A tyrosine was the lone aromatic residue in the binding site on this bacterial lysozyme inhibitor LprI-like N-terminal domain-containing protein. Around it lay a helical surface of arginines, acids and amides, interspersed with methionines, leucines and alanines.

The target sequence was: MMLPRVLASVVLWAGICGAATAFDRKDEGIDCAHPTTTMESDLCASDVAAAADAELNTVYAQARQQLRTPDHGGSCSYCGEAEQQLVLAQRAWMQLRDHDCNAVYALNSDGTARNGAQMRCLTTLARDRTRQLREFYELL

The starting design, a 63-residue minibinder, was: MKYSKKELKYYISIYKNFIKRYQTYLKALGEFGEPEERKEVEEKLQKNEEKYNSLKKQLKEAQ

In silico complex, binder last:
Amino acid sequence: MMLPRVLASVVLWAGICGAATAFDRKDEGIDCAHPTTTMESDLCASDVAAAADAELNTVYAQARQQLRTPDHGGSCSYCGEAEQQLVLAQRAWMQLRDHDCNAVYALNSDGTARNGAQMRCLTTLARDRTRQLREFYELL
Amino acid sequence: MKYSKKELKYYISIYKNFIKRYQTYLKALGEFGEPEERKEVEEKLQKNEEKYNSLKKQLKEAQ
Repeated sequence: MMLPRVLASVVLWAGICGAATAFDRKDEGIDCAHPTTTMESDLCASDVAAAADAELNTVYAQARQQLRTPDHGGSCSYCGEAEQQLVLAQRAWMQLRDHDCNAVYALNSDGTARNGAQMRCLTTLARDRTRQLREFYELL
Repeated sequence: MKYSKKELKYYISIYKNFIKRYQTYLKALGEFGEPEERKEVEEKLQKNEEKYNSLKKQLKEAQ
């Protein structure tokens, strides 16, 4: 039943979200809730980008699994082709994101701004792609 | 260019997150990955691991 999974996910998310919005770098003397230097801010932004990538990869795997074993009554004549196209699209999308965010990096010629701008670009595009995949494949 | 010790620690952390990006992707592929898709991701992972290891070596030599 989806309600127990949703309730468990909500409880875990609420606890995790409350703690995870400020990534813990205490061993490095960095408080990501209040970074005090550009380097600290960039490292914390890199953590956010990594988390956004992890969520995207989870959603991508869910979309592929649904196409292999759909919930809507078993048979799906074109789900094999759809999965093949999703794989190609995701590979192309990763190349697009890498080039877009490399362009953002290059556009920020001041070295102190480059890494932060790139991390925010990676985060934005990963979250946008996650939203697209959830919508396209009607994922929860 | 030769990085300071502080800069080395900074870039090591950034590349650690890039490595995690590709490790997460490989985990997602593990049940469904096509050979060409997996190979492409493994090559990207290897390149980032080489950079990470090079930076770790430089940090060790600076200590």

All structures here were computed, and every verdict on binding is a prediction from a modelled interface, not a measurement.

The binder laid its first helix along the site, from Tyr10 against target Met39, Asp42 and Leu43 to Tyr25 against target Tyr60 and Met94. In the binder's loop, Phe32 made backbone hydrogen bonds to target Arg64 and Arg68. From its second helix, Glu37 and Glu40 formed salt bridges with target Arg64 and Arg91, respectively. Each round mutated the best binder so far, called the reference.

When Thr24Ser was introduced into the first helix, predicted binding improved. The threonine had rested against target Ala54 and Asn57, whereas the serine hydrogen-bonded to Asn57, perhaps because the hydroxyl could turn more freely without a neighbouring methyl. Elsewhere, binder Tyr11 gained a hydrogen bond to target Asn115, binder Phe18 reached target Leu122, and binder Glu36 paired with target Arg91, while binder Arg21 lost its salt bridge to target Asp98. The serine was carried forward.

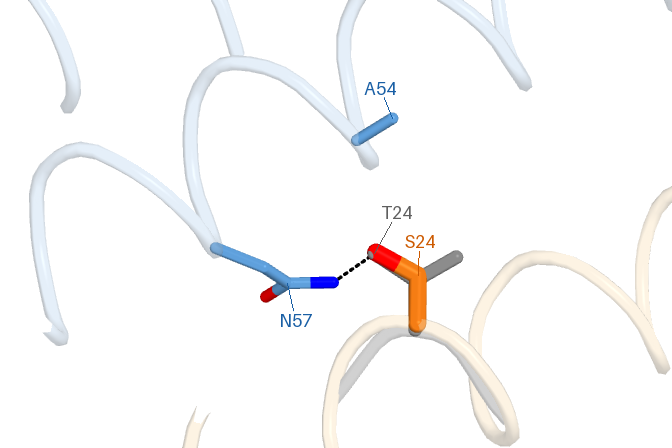
Thr24Ser beside target Ala54 and Asn57, with the old side chain in gray, the new one in orange and target residues in blue. The close-ups each come from a single predicted structure, whose polar contacts are dashed; the text goes by what most predictions agree on, which may be fewer bonds.

Ser13Phe, in the second round, was predicted to strongly disfavor complex formation. The serine, on the first helix, had hydrogen-bonded to target Arg25. With phenylalanine the binder could not be placed reliably, so there were no new contacts to read. A bulky ring without a hydrogen-bonding group plausibly suited this polar spot poorly. Ser13 stayed.

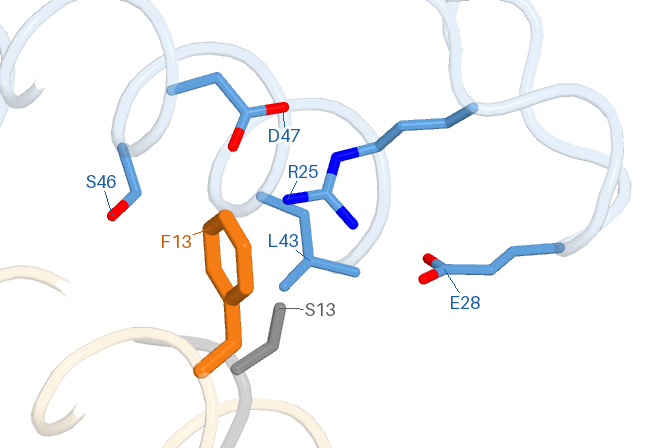
Ser13Phe with target Arg25, Glu28, Leu43, Ser46 and Asp47.

Leu29Ile left the binder's modelled hold on the target tighter than that of the reference. Near the end of the first helix, the leucine had only grazed target Tyr60 and Arg64, but the isoleucine settled against Tyr60. The two are isomers, so the gain probably came from shape, with a branch nearer the backbone fitting the ring better. Binder Phe18 lost target Leu122 and binder Arg21 lost a salt bridge with target Asp53, yet this design became the reference.

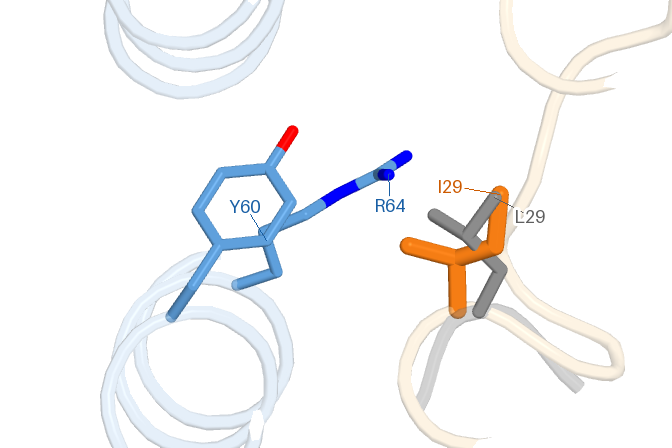
Leu29Ile next to target Tyr60 and Arg64.

Next came Arg21Met, probably tighter than the reference by the prediction. In the middle of the first helix, the arginine had lain against target Asp53 and Arg97, bringing two positive charges close together. Methionine kept the contact with Asp53 and added target Ala50. It likely relieved the repulsion while still filling the space with a long, flexible chain, and it was kept.

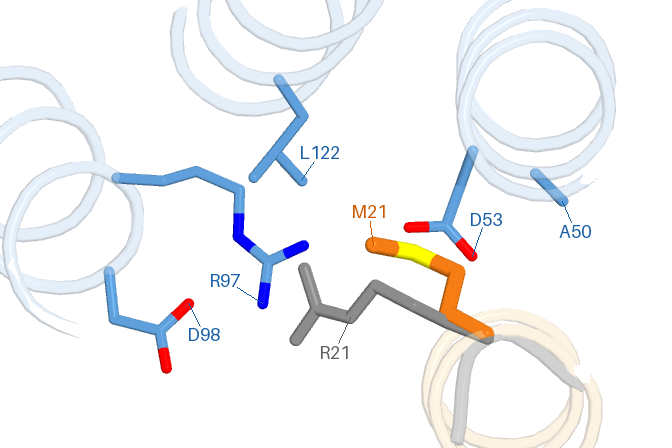
Arg21Met among target Ala50, Asp53, Arg97, Asp98 and Leu122.

When Ser24Tyr went into the reference, predicted binding weakened. The ring lay on target Ala54 and Asn57, but the serine's hydrogen bond to Asn57 was gone. Binder Met21 also came off target Ala50, binder Ile29 came off target Tyr60, and binder Phe32 lost its backbone bond to target Arg64, as though the large side chain had propped the helix away. The reference kept its serine.

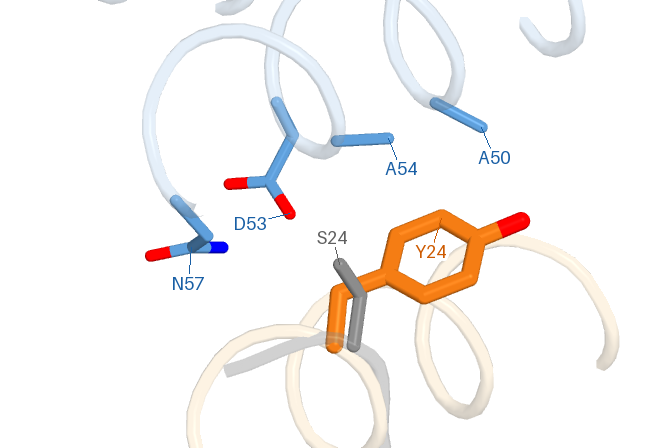
Ser24Tyr with target Ala50, Asp53, Ala54 and Asn57.

Tyr22Pro + Phe32Met + Glu34Asp was predicted to favor complex formation. In the loop, methionine preserved the backbone bonds and packing with target Arg64 and Arg68, and it also reached target Ala61 and Gln65. Binder Tyr22 had only brushed target Arg97 and Asp98, and the proline made no lasting contact, while either acid at position 34 merely skimmed target Val87. Along the first helix, binder Ser13 and Ile14 gained packing on target Leu43, and binder Asn17 bonded to the backbone of target Ser46.

The flexible methionine offered a tempting explanation, but proline can bend a helix and might have reseated this one. No mutation was tested alone, so the credit could not be divided. All three were carried forward.

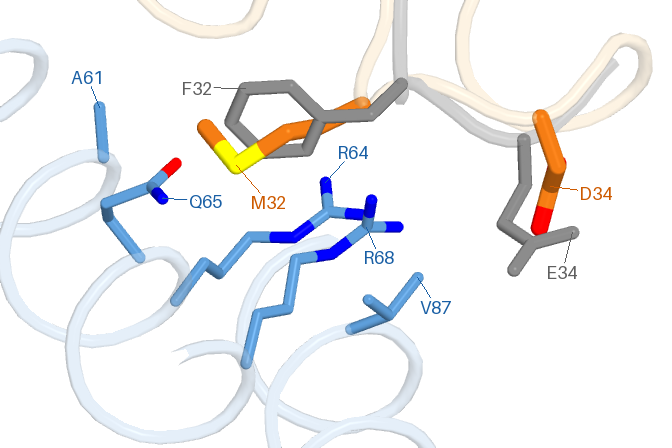
Phe32Met and Glu34Asp with target Ala61, Arg64, Gln65, Arg68 and Val87.

Ser13Glu left the computed hold on the target about as it was. The serine's hydrogen bond to target Arg25 became a salt bridge, and contact with target Leu43 persisted. However, the new carboxylate also sat near target Glu28, so attraction and repulsion may have cancelled. The position thus tolerated a longer polar residue where it had not tolerated phenylalanine. The reference was unchanged.

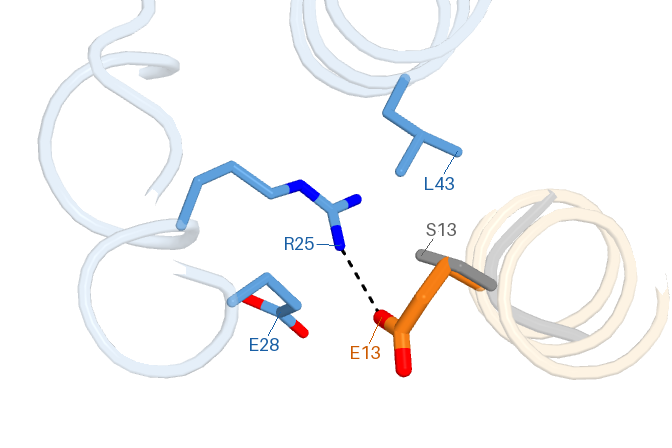
Ser13Glu near target Arg25, Glu28 and Leu43.

Glu36Asp, on the second helix, was probably indistinguishable from the reference in predicted binding. Shorter by one methylene, the aspartate scarcely reached target Arg91 and lost the salt bridge, and binder Met21 slipped off target Ala50. That bridge seemed to be worth little, perhaps because binder Glu40 also paired with the same arginine. Glu36 was retained.

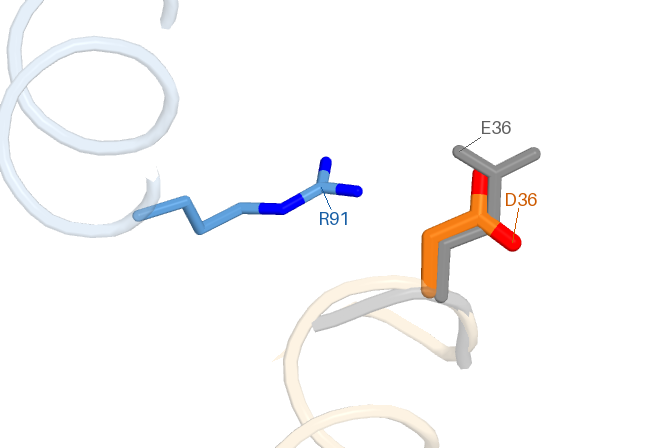
Glu36Asp beside target Arg91.

With Glu40Gln introduced a turn further along, predicted binding was essentially unchanged. In place of the salt bridge to target Arg91, glutamine lay against that arginine and hydrogen-bonded to both its side chain and its backbone. Binder Phe18 also regained target Leu122. The neutral amide apparently made an even trade for the charge, and it was not adopted.

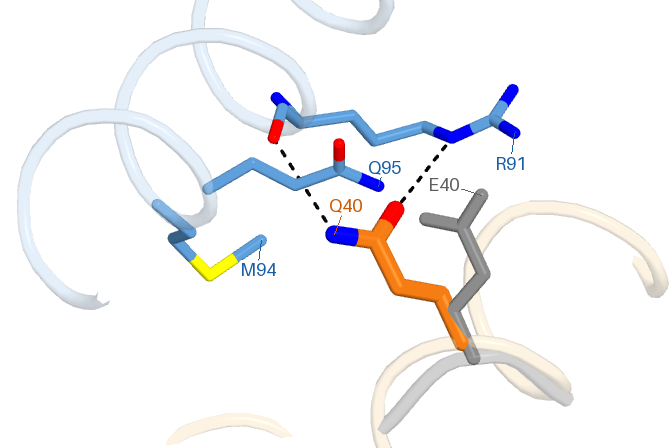
Glu40Gln with target Arg91, Met94 and Gln95.

Glu40Leu likely left complex formation unaffected in the model. Leucine could offer target Arg91 only nonpolar contact instead of a salt bridge, and binder Glu37 stopped packing against that residue. Since an acid, an amide and a hydrocarbon fared alike, position 40 seemed not to need a charge, possibly because exposed ion pairs gain little over contact with water. Glu40 remained.

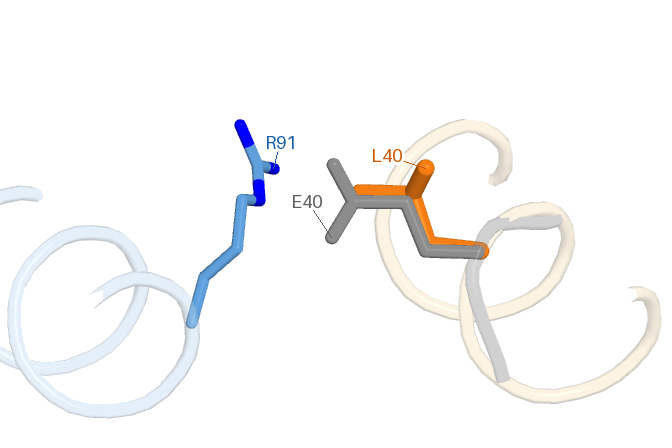
Glu40Leu beside target Arg91.

Ile14Arg + Ile29Met + Asp34Ser left the predicted hold far looser than that of the reference. Binder Ile14 had packed against target Leu43 and Asn115, whereas arginine gave up Leu43 and hydrogen-bonded to target Gln118. Methionine at 29 kept target Tyr60 and added Ala61, and serine at 34 lost the faint contact with target Val87. Binder Ser13 gained a bond to target Glu28, but hydrogen bonds from binder Tyr10 to target Asp42 and from binder Tyr11 to target Asn115 disappeared, as did the packing of binder Glu37 on target Arg91.

Putting a charge into the nonpolar contact at Leu43 was a plausible cause, although the round did not isolate it. None of the three was kept.

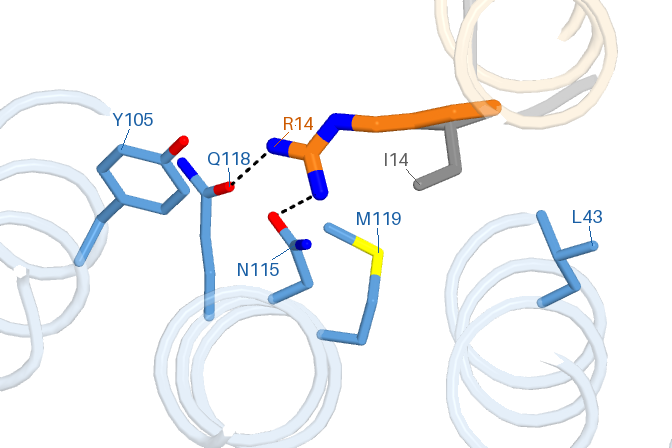
Ile14Arg among target Leu43, Tyr105, Asn115, Gln118 and Met119.

For Glu37Ile, predicted binding was probably no different from the reference. The glutamate had hydrogen-bonded to target Tyr60, paired with Arg64 and leaned on Arg91, and isoleucine kept only the last of these. Binder Ile29 gained target Ala61 as binder Met32 lost target Gln65. The polar bonds may have done little more than repay the cost of stripping water from the carboxylate. The mutation was set aside.

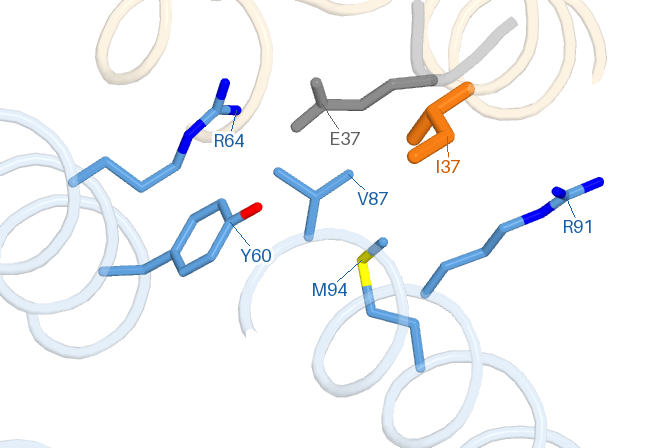
Glu37Ile with target Tyr60, Arg64, Val87, Arg91 and Met94.

When Glu37Arg was introduced instead, predicted binding weakened sharply. Arginine lay against target Arg91 and Met94, lost the bonds to Tyr60 and Arg64, and brought its charge close to target Arg97. Isoleucine had shed the same bonds without penalty, so the likelier problem was a long cation entering an arginine-rich patch. Glu37 stayed in the reference.

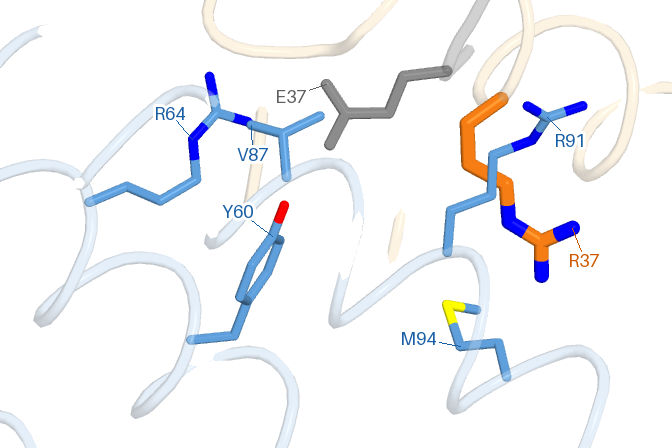
Glu37Arg with target Tyr60, Arg64, Val87, Arg91 and Met94.

Lys57Gln was predicted to have no clear effect on complex formation. Far along the binder's second helix, neither lysine nor glutamine made persistent contact with the target, so removing the charge presumably changed little at the interface. It was not carried forward.

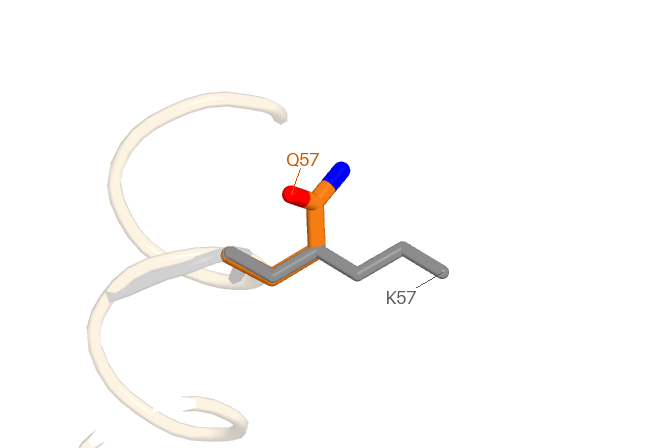
Lys57Gln on the binder, with no target residue near enough to be drawn.

Met21Val left the binder's computed grip looser. Valine touched target Ala50 and Asp53 just as methionine had, but binder Ile14 lost target Leu43 and Asn115, and binder Asn17 no longer packed against target Ser46. Being uncharged was evidently not the whole requirement here. A short, beta-branched residue, less at home in a helix, may have altered how the preceding turns sat. Methionine was retained.

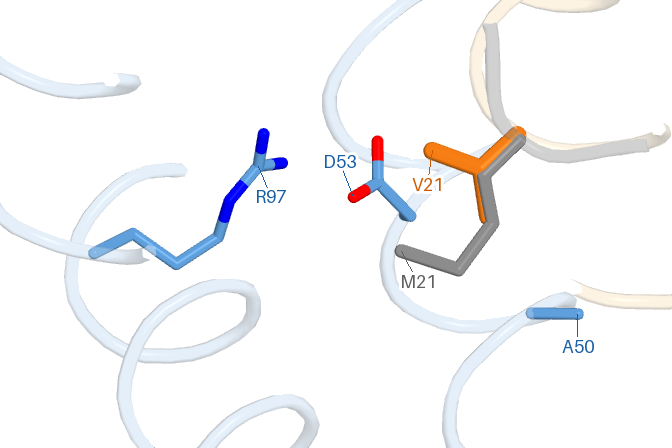
Met21Val near target Ala50, Asp53 and Arg97.

Then came Lys20Pro + Tyr25Trp + Glu36Lys, predicted to be much looser than the reference. Position 20 had no steady partner before or after, but a second proline so near binder Pro22 could have distorted the helix. Tryptophan at 25 kept target Asn57 and Tyr60, lost Met94, and spread onto Asp53, Leu56 and Gln90, hydrogen-bonding to Asp53. Lysine at 36 replaced the salt bridge to target Arg91 with a meeting of like charges.

Binder Asp34 now paired with that arginine, and binder Ile29 exchanged its packing on target Tyr60 for a backbone bond to Arg64. Binder Ile14 and Met32 lost target Asn115 and Ala61, respectively. Any of the three mutations could have contributed, and all were dropped.

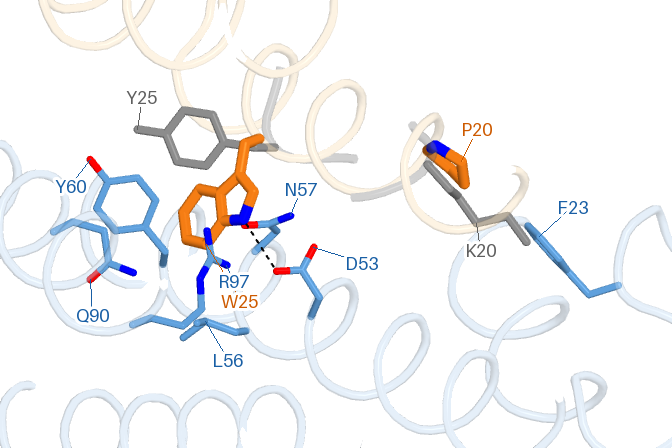
Tyr25Trp and Lys20Pro with target Asp53, Leu56, Asn57, Tyr60, Gln90 and Arg97.

When Tyr10Phe was introduced, predicted binding stayed essentially the same. The ring still lay against target Met39, Asp42, Leu43 and Asn115, although the hydrogen bonds to Asp42 and Asn115 went with the hydroxyl. Binder Ile14 traded target Asn115 for Met119, and binder Ser13 and Asn17 lost packing on target Leu43 and Ser46, respectively. The ring appeared to matter more than its hydroxyl, and the reference kept tyrosine.

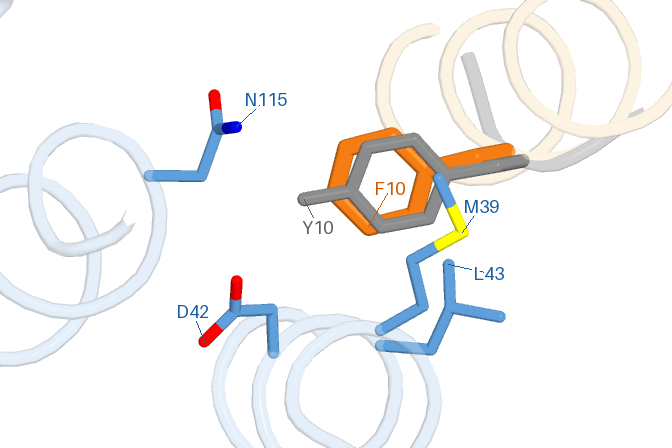
Tyr10Phe among target Met39, Asp42, Leu43 and Asn115.

The best design overall was the one from the sixth round, carrying Arg21Met + Tyr22Pro + Thr24Ser + Leu29Ile + Phe32Met + Glu34Asp. It was predicted to bind far better than the start, and its interface was modelled with confidence.

Its sequence was: MKYSKKELKYYISIYKNFIKMPQSYLKAIGEMGDPEERKEVEEKLQKNEEKYNSLKKQLKEAQ

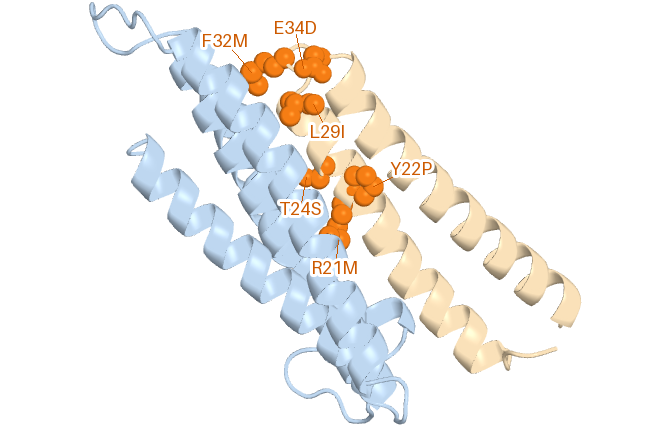
The whole final complex, with the target in pale blue, the binder in pale orange and side chains that differ from the start as orange spheres.

Taken together, the predictions favored a binder whose first helix fitted closely along the target. The clearest preferences were a long, uncharged methionine at 21 over target Ala50 and Asp53, a small hydrogen-bonding serine at 24 facing target Asn57, and isoleucine at 29 against target Tyr60. Either aromatic ring served at 10, as did serine or glutamate at 13 beside target Arg25. Binder Ile14 on target Leu43, binder Tyr25 on target Tyr60 and Met94, and binder Met32 along target Arg64 and Arg68 also belonged to the favored interface, though these positions were varied only in combination. Binder Asn17 and Phe18 supplied polar and nonpolar contacts that were never tested by mutation.

On the second helix, the acids at 36, 37 and 40 suited the target's arginines, but each could individually give up its salt bridge at little predicted cost. What the predictions disfavored was positive charge near target Arg97, from position 21 or 37, along with large rings at 13 or 24 and valine at 21. Arginine at 14, proline at 20, tryptophan at 25 and lysine at 36 remained suspects, having appeared only in combinations predicted to bind far more weakly.